# Mutational analysis of a nanobody designed against a bacterial dioxygenase-domain protein

The target was a bacterial protein containing an intradiol ring-cleavage dioxygenase domain. The binding site consisted mostly of loops rich in proline, glycine and alanine, interspersed with aromatic and charged residues. The binder was a 118-residue nanobody (VHH).

Target sequence: MLRIATIIGALAVSFGASAQPSCGAPTPRDAEGPFYKAGAPLRASLAEAGTKAERLVLTGRVLARDCEPLPNALLDFWQADERGEYDNAGFRYRGQLRADAEGRYRVETVMPGLYPGRPRHIHVKVQGAAGGRVLTTQIYFGDSAAPARLVAKTGRGKGALQAAFDFVLQ

Starting nanobody: EVQLQASGGGLVQPGGSLRLSCAASGITVRVAENSWYRQAPGKQREVVATINIKDKTYYQDSVEGRFTISRDMAKNTVYLQMNSLKPEDTAVYFCNAEILDPHGEEYWGQGTQVTVSS

A model of the two together, with the target as the first chain:
């Protein structure tokens, strides 16, 4: 009885990253900042070819409040490079991609460096349907007191840092 | 508690200059990332200039070389010097401060109108 209750409690928590939303609670918004650029290329790899920077694979799902996956959701990412510098002249470390039929997304990038006064973070805009609301938020990596619902679950595997973060849209 | 008060807008001829001011209270501009945004009729708001906590500056391509963002720590004020003004610079201008701990908290001033016409 007590073991089953503990397992149920652990199962209620165990499959989200530390930032996995409770279904029915939208992912919190966060600041856009001054460096968003529209029109980033469609691609799932943001890292420069041949980079020696620490690689990061970011994965997750885009979900509705009722936990249904949102296929074809648009994700628009931007981040600083490994030195903490944004490319404002071009589109390095910027990219858009679509979630798959199960609402899954996968981004290959680098761990962003420290932009002055900020913890490590990746910016994102997420839209579940064409013409729908756009969630603007940031993903953090546990090197600050950022809200737990915006911190990706991290680990190491497959020769890279792994980060998991699910979005729950309104 | 936090207030950003933007001022200095007005009507100016093409080629003219204006200086916008953003007086801050409730925060110290030294510890903020400060930006100026503008919004022209029928267009989305866009960033014009940013100065970060290390005093590095960033400009929109269309204003680089004509506009200068700066800060006066003694007056707790952020400025936008706008030179060689063009009709396409006509917009409402807004100042923004972002406090960077633990995540971006933003504060916005009221807009100040800049109109460039002959």
């Amino acid at each position: 009885m007590l073991r089953i209750a503990t397992i149920i409690g652990a199962l209620a928590v165990s499959f989200g990253a530390s930032a996995q939303p409770s279904c029915g609670a939208p992912t919190p918004r966060d600041a856009e900042g001054p460096f968003y650029k529209a029109g980033a290329p469609l691609r799932a790899s943001l890292a420069e070819a041949g980079t020696k920077a620490e690689r990061l694979v970011l994965t997750g799902r885009v979900l509705a409040r009722d936990c249904e996956p949102l296929p074809n959701a648009l994700l628009d990412f931007w981040q600083a490079d490994e030195r903490g510098e944004y490319d404002n002249a071009g589109f390095r470390y910027r990219g858009q991609l679509r979630a798959d039929a199960e609402g899954r997304y996968r981004v290959e990038t680098v761990m962003p460096g420290l932009y002055p006064g900020r913890p490590r973070h990746i910016h994102v805009k997420v839209q579940g349907a064409a013409g729908g609301r756009v969630l603007t938020t940031q993903i953090y990596f546990g090197d600050s007191a950022a809200p737990a619902r915006l911190v990706a679950k991290t680990g190491r595997g497959k020769g890279a840092l792994q980060a998991a973060f699910d979005f729950v849209l309104q | 508690e936090v207030q950003l008060q933007a001022s200095g807008g007005g009507l100016v001829q093409p080629g003219g200059s204006l200086r916008l001011s953003c007086a801050a209270s409730g925060i110290t501009v030294r510890v903020a990332e400060n930006s100026w945004y503008r919004q022209a009729p029928g267009k989305q708001r866009e960033v014009v200039a940013t100065i970060n906590i290390k005093d590095k500056t960033y400009y929109q391509d269309s204003v680089e070389g004509r506009f200068t963002i700066s800060r006066d720590m003694a007056k707790n004020t952020v400025y936008l010097q706008m030179n060689s003004l063009k009709p396409e610079d006509t917009a409402v201008y807004f100042c923004n401060a972002e406090i960077l701990d633990p995540h971006g908290e933003e504060y916005w001033g009221q807009g100040t109108q800049v109109t460039v016409s002959s």

Residues are numbered sequentially along each chain, not by an antibody scheme. In the starting model, the nanobody's CDR1 loop met target Y115, CDR2 lay against target P34, F35 and P116, and CDR3 reached target D30, G117, R118, Y140, A145 and P147.

All structures and all changes in binding were computational predictions, and none was tested experimentally. Each mutant was made from, and compared with, the best design at that point, termed the current lead.

## 1. K54→L

The predicted effect of K54→L in CDR2 was strongly positive, and the mutant became the current lead. Lysine and leucine both rested against target P116, but an uncharged, branched side chain was probably the better partner for the nonpolar proline ring. In CDR3, the backbone of binder G104 also gained hydrogen bonds to target D30, Y140 and the backbone of A31, so the benefit may have extended beyond the mutated position.

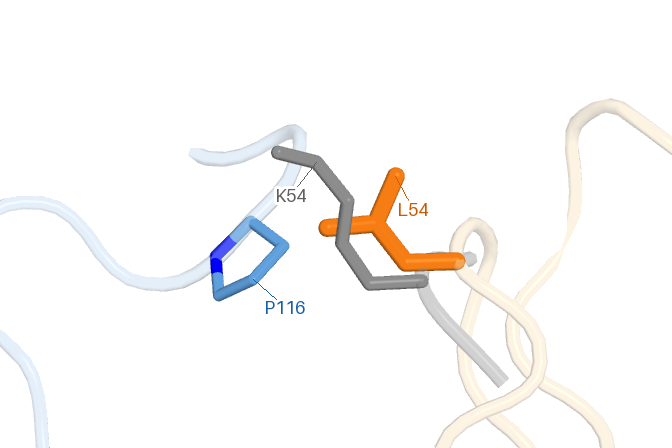
K54→L beside target P116, with the old side chain in gray, the new one in orange and the target in blue. Here and below, any dashes link polar atoms that lie close in one sampled model; a bond that most other predictions lack is treated as absent in the text.

## 2. E33→D

E33→D in CDR1 ranked far worse than the current lead and was discarded. The glutamate had lain against target Y115 and formed a hydrogen bond with it. Aspartate keeps the charge with a shorter reach, but the mutant could not be placed reliably on the target, so no particular contact could be blamed.

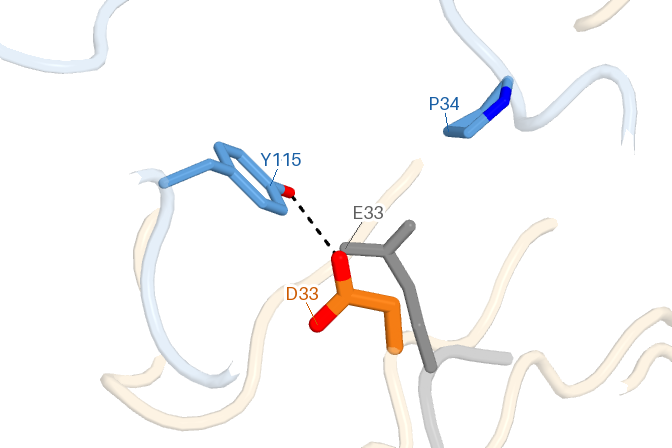
E33→D with target P34 and Y115.

## 3. E98→F

The CDR3 mutation E98→F was predicted to be strongly deleterious and was not retained. Phenylalanine kept the contact with target A31 and added one with target R118. However, binder L100 lost its backbone hydrogen bond to that arginine, and binder H103 lost both its hydrogen bond and its packing with target D30. In this background, the loop seemed to accommodate the ring only at the expense of neighboring interactions.

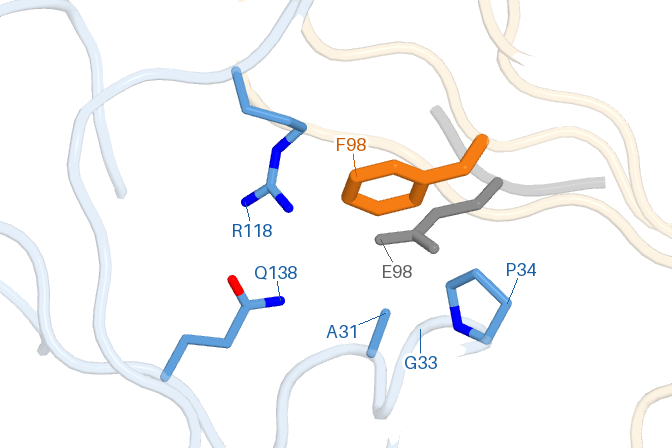
E98→F among target A31, G33, P34, R118 and Q138.

## 4. E33→D + E98→F

Combining E33→D + E98→F gave a mutant that ranked far worse, leaving the current lead in place. Binder D33 preserved the hydrogen bond and packing with target Y115, while binder F98 touched target A31 and R118. CDR3 nevertheless lost contacts: H103 no longer lay against target D30, and G104 gave up its backbone hydrogen bonds to target A31 and Y140.

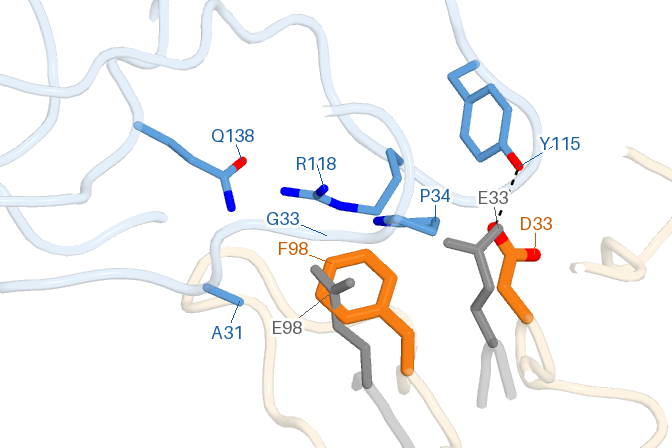
E33→D + E98→F with target A31, G33, P34, Y115, R118 and Q138.

## 5. N52→R

N52→R in CDR2 had a strongly negative predicted effect and was dropped. The asparagine had only grazed target Y115 and P116, and modelling gave no dependable complex for the arginine mutant. A long, positively charged side chain may have been difficult to fit beside these two rings.

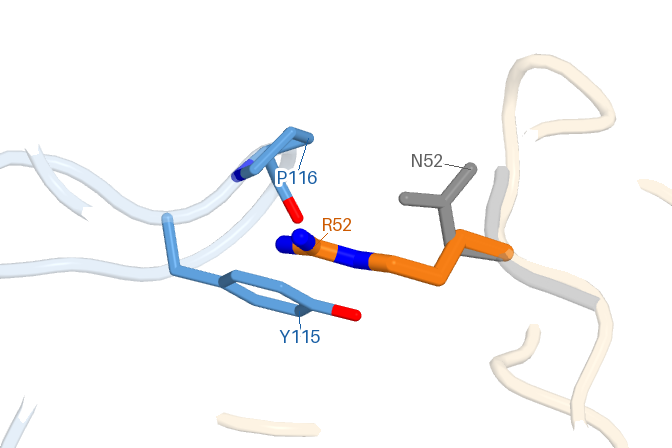
N52→R superimposed on the earlier design's pose, with target Y115 and P116.

## 6. N52→K

N52→K ranked far worse and did not replace the current lead. As with arginine, the light contact made by asparagine gave way to an uncertain binding mode. Both replacements added length and positive charge, so these possible causes could not be separated. Sparse contact evidently did not mean that the position was free to change.

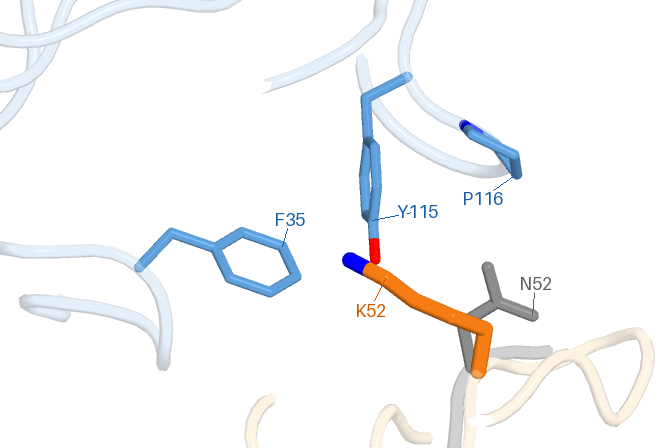
N52→K superimposed on the earlier design's pose, with target F35, Y115 and P116.

## 7. E33→D + L100→G

E33→D + L100→G, in CDR1 and CDR3 respectively, was predicted to be beneficial, and both mutations were carried forward. Binder D33 maintained the interactions with target Y115. Glycine gave up the leucine's packing against target G117 and R118 but kept the backbone hydrogen bond to the arginine. New contacts formed between binder D101 and target P119, and between binder H103 and target A146.

This design differed from mutant 2 only at position 100, so glycine accounted for the recovery, perhaps by letting CDR3 settle more closely. Whether D33 was itself helpful alongside glycine remained untested.

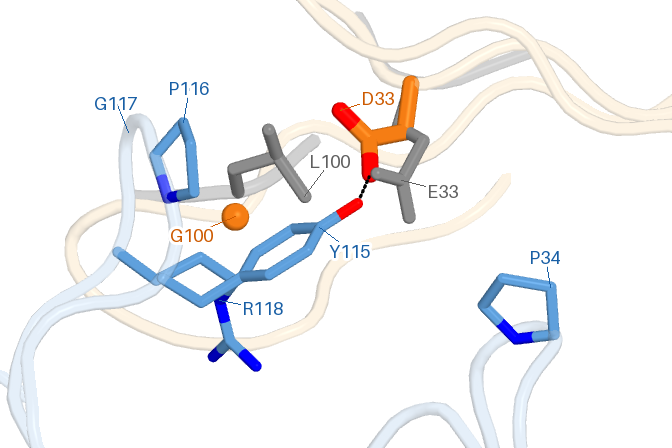
E33→D + L100→G with target P34, Y115, P116, G117 and R118.

## 8. E98→F

Introduced into the design carrying D33, L54 and G100, E98→F ranked better and gave the new current lead. Where glutamate had contacted only target A31, the ring lay against target A31, G33 and R118. Binder E106 gained a hydrogen bond to the backbone of target G33, although binder D101 lost its contact with target P119.

The hydrogen bonds lost in mutants 3 and 4 survived here. Since mutant 4 differed only in having leucine at position 100, glycine probably supplied the room or flexibility that the ring required.

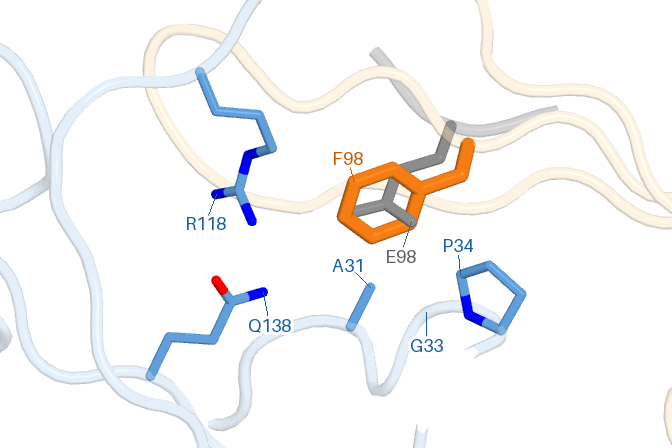
E98→F shown against target A31, G33, P34, R118 and Q138.

## 9. Y58→F

Y58→F in CDR2 was predicted to be neutral, and the current lead kept its tyrosine. Either ring packed against target F35, suggesting that the aromatic surface made this contact and the hydroxyl added little.

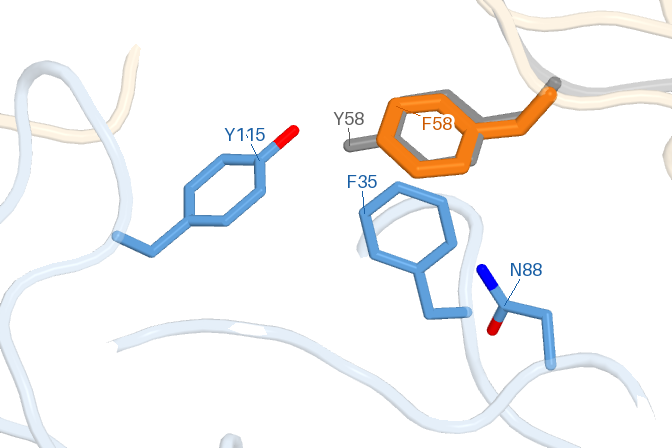
Y58→F with target F35, N88 and Y115.

## 10. S35→H

The predicted effect of S35→H in CDR1 was negative, so serine was retained. Histidine turned a marginal contact with target P34 into a fuller one, but binder T50 lost its own contact with that proline, and binder D33 disengaged from target Y115. A new hydrogen bond from binder N52 to target Y115 and renewed contact between binder D101 and target P119 apparently did not compensate.

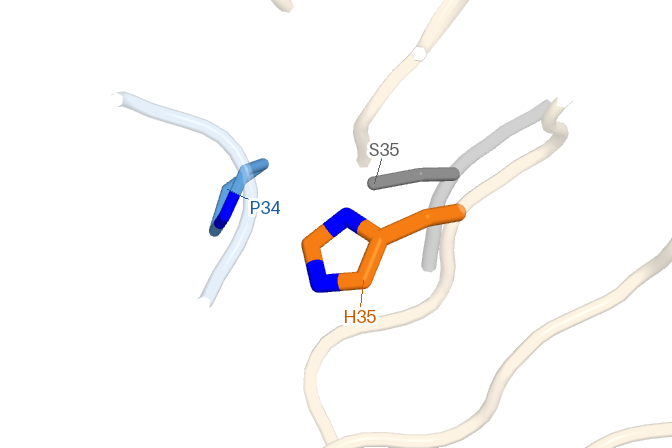
S35→H beside target P34.

## 11. S35→L

S35→L ranked worse than the current lead and was set aside. Leucine also lay more fully against target P34 than serine had, while binder D33 lost its packing with target Y115 and binder E106 its hydrogen bond to target G33. With both a polar and a nonpolar replacement disturbing other contacts, size was the likely difficulty.

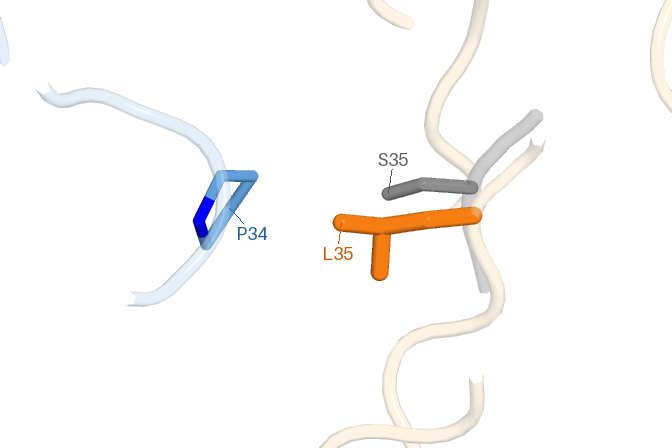
S35→L beside target P34.

## 12. H103→P

In CDR3, H103→P was predicted to be highly deleterious and was not adopted. Histidine had hydrogen-bonded to target D30 and nestled among target D30, Y140, A146 and P147, whereas proline reached only the last of these. Binder G104 also lost its backbone hydrogen bonds to target A31 and Y140. Binder P102 shifted from target A145 to P119 and Y140, and binder T50 gained contact with target F35. Proline cannot donate a hydrogen bond and restricts the backbone, so it probably both removed an anchor and reshaped the loop.

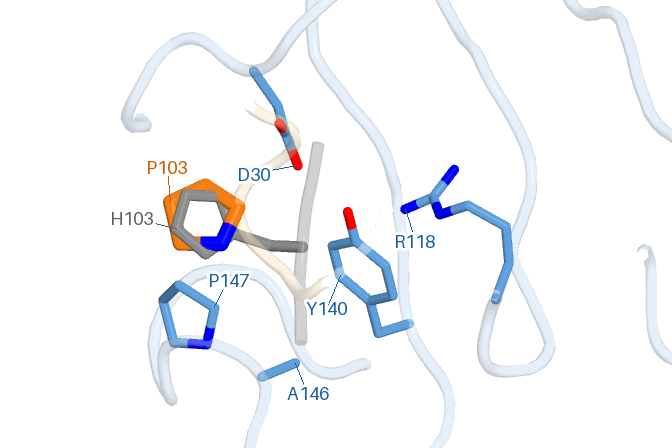
H103→P among target D30, R118, Y140, A146 and P147.

## 13. E106→D

E106→D in CDR3 ranked about level with the current lead, which was kept. The shorter side chain still touched target A31 but no longer formed a hydrogen bond with the backbone of target G33. That bond therefore appeared to contribute little to predicted binding.

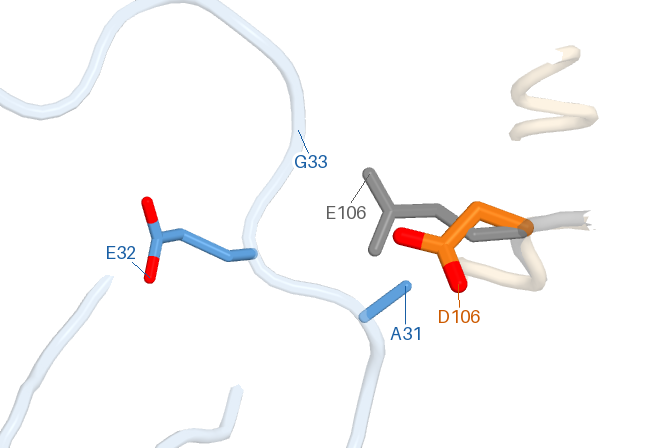
E106→D with target A31, E32 and G33.

## 14. T50→S + G100→Y

T50→S + G100→Y, spanning CDR2 and CDR3, had a strongly negative predicted effect, and neither mutation was kept. Binder T50 had rested on target P34, and the backbone of binder G100 had bonded to target R118. The mutations removed a methyl group at one site and added a large ring at the other, but no reliable complex emerged, and this mutant alone could not distinguish their effects.

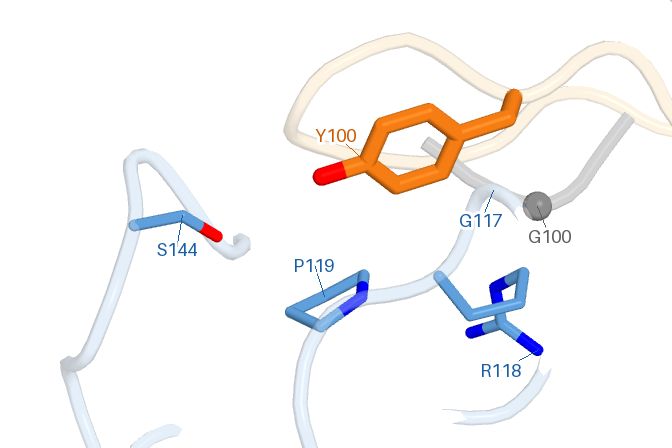
The G100→Y mutation with target G117, R118, P119 and S144.

## 15. G100→Y

On its own, G100→Y ranked far worse and was rejected. Tyrosine packed against target Y115, G117 and R118, but the backbone hydrogen bond to the arginine disappeared, and binder H103 lost its interactions with target D30 and Y140. Added bulk seemed to displace the neighboring part of CDR3. Tyrosine was thus sufficient for a large loss like that of mutant 14, leaving the effect of T50→S unknown.

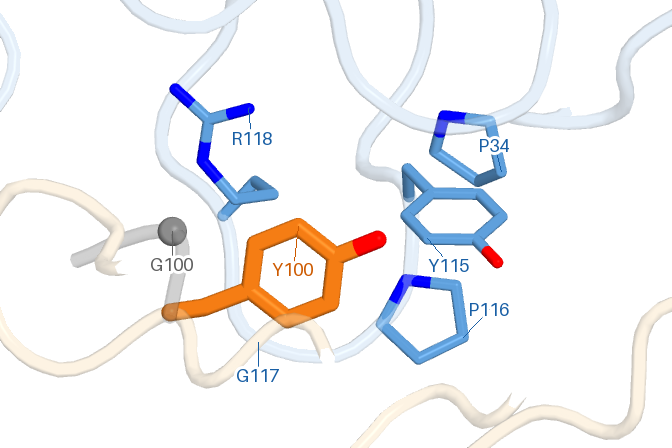
G100→Y with target P34, Y115, P116, G117 and R118.

## 16. E106→Y

E106→Y was predicted to be strongly deleterious, and glutamate stayed. It had contacted target A31 and G33, but the tyrosine mutant's placement was too uncertain for contacts to be compared. Because aspartate was tolerated, the bulky ring or the missing negative charge was a likelier cause than loss of the hydrogen bond.

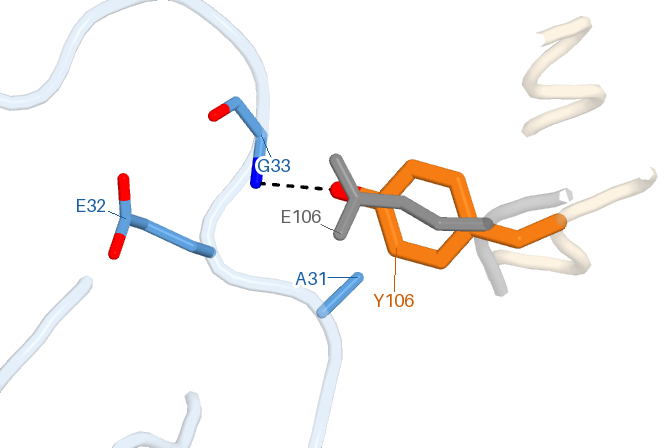
E106→Y with target A31, E32 and G33.

## 17. G100→P

For G100→P the predicted effect was strongly negative, and the current lead was unchanged. Proline touched target G117 and R118 but lacked glycine's backbone hydrogen bond to the arginine. Binder F98 lost contact with target G33, binder P102 lost contact with target A145, and binder H103 lost its hydrogen bond to target D30. Together with leucine and tyrosine, this result suggested that the loop depended on glycine's small size or conformational freedom.

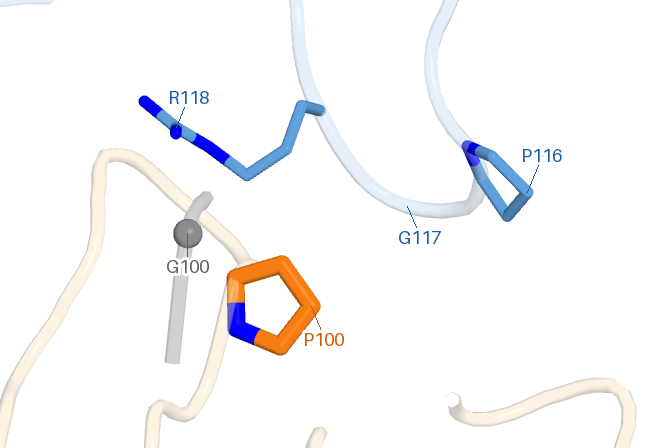
G100→P with target P116, G117 and R118.

## 18. I53→N

The CDR2 mutant I53→N ranked far worse and was not carried forward. Isoleucine had packed against target P116, which asparagine only brushed. A polar amide was presumably a poor substitute for a branched hydrocarbon on the proline ring, consistent with the preference at neighboring binder position 54.

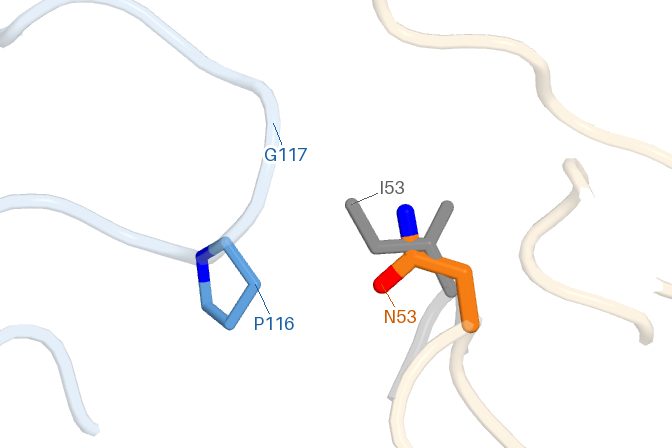
I53→N with target P116 and G117.

## Final design and interface preferences

The best design overall was mutant 8, carrying E33→D + K54→L + E98→F + L100→G. It ranked far better than the starting nanobody, and its interface was predicted with confidence.

Final nanobody: EVQLQASGGGLVQPGGSLRLSCAASGITVRVADNSWYRQAPGKQREVVATINILDKTYYQDSVEGRFTISRDMAKNTVYLQMNSLKPEDTAVYFCNAFIGDPHGEEYWGQGTQVTVSS

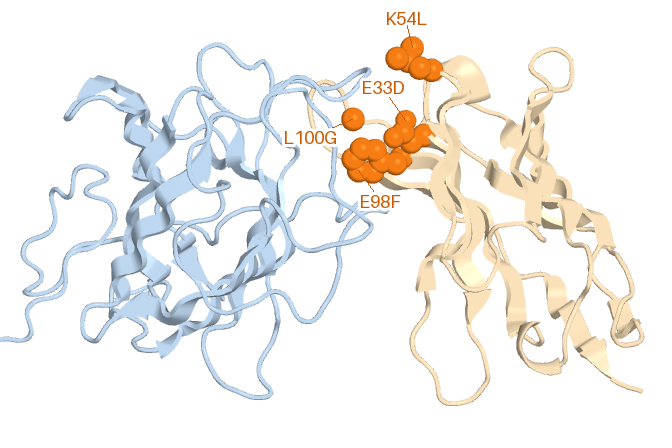
The whole final complex, with the target in pale blue, the binder in pale orange and side chains that differ from the start as orange spheres.

In CDR2, the predictions favored nonpolar contact with the target's rings: aliphatic I53 and L54 against target P116, and either tyrosine or phenylalanine at position 58 against target F35. Binder T50 covered target P34. In CDR1, an acidic residue at position 33 hydrogen-bonded to target Y115, although aspartate ranked well only alongside binder G100.

In CDR3, the predictions favored histidine at position 103 facing target D30, together with backbone hydrogen bonds from binder G100 to target R118 and from binder G104 to target D30, A31 and Y140. Phenylalanine at binder position 98 was beneficial only with glycine at 100, and either acidic residue served at 106.

The models argued against long cationic side chains at binder position 52, a polar amide at 53, enlargement at 35 or 100, proline at 100 or 103, and tyrosine at 106. Overall, they favored added packing only where the surrounding hydrogen bonds, especially those of CDR3, were preserved.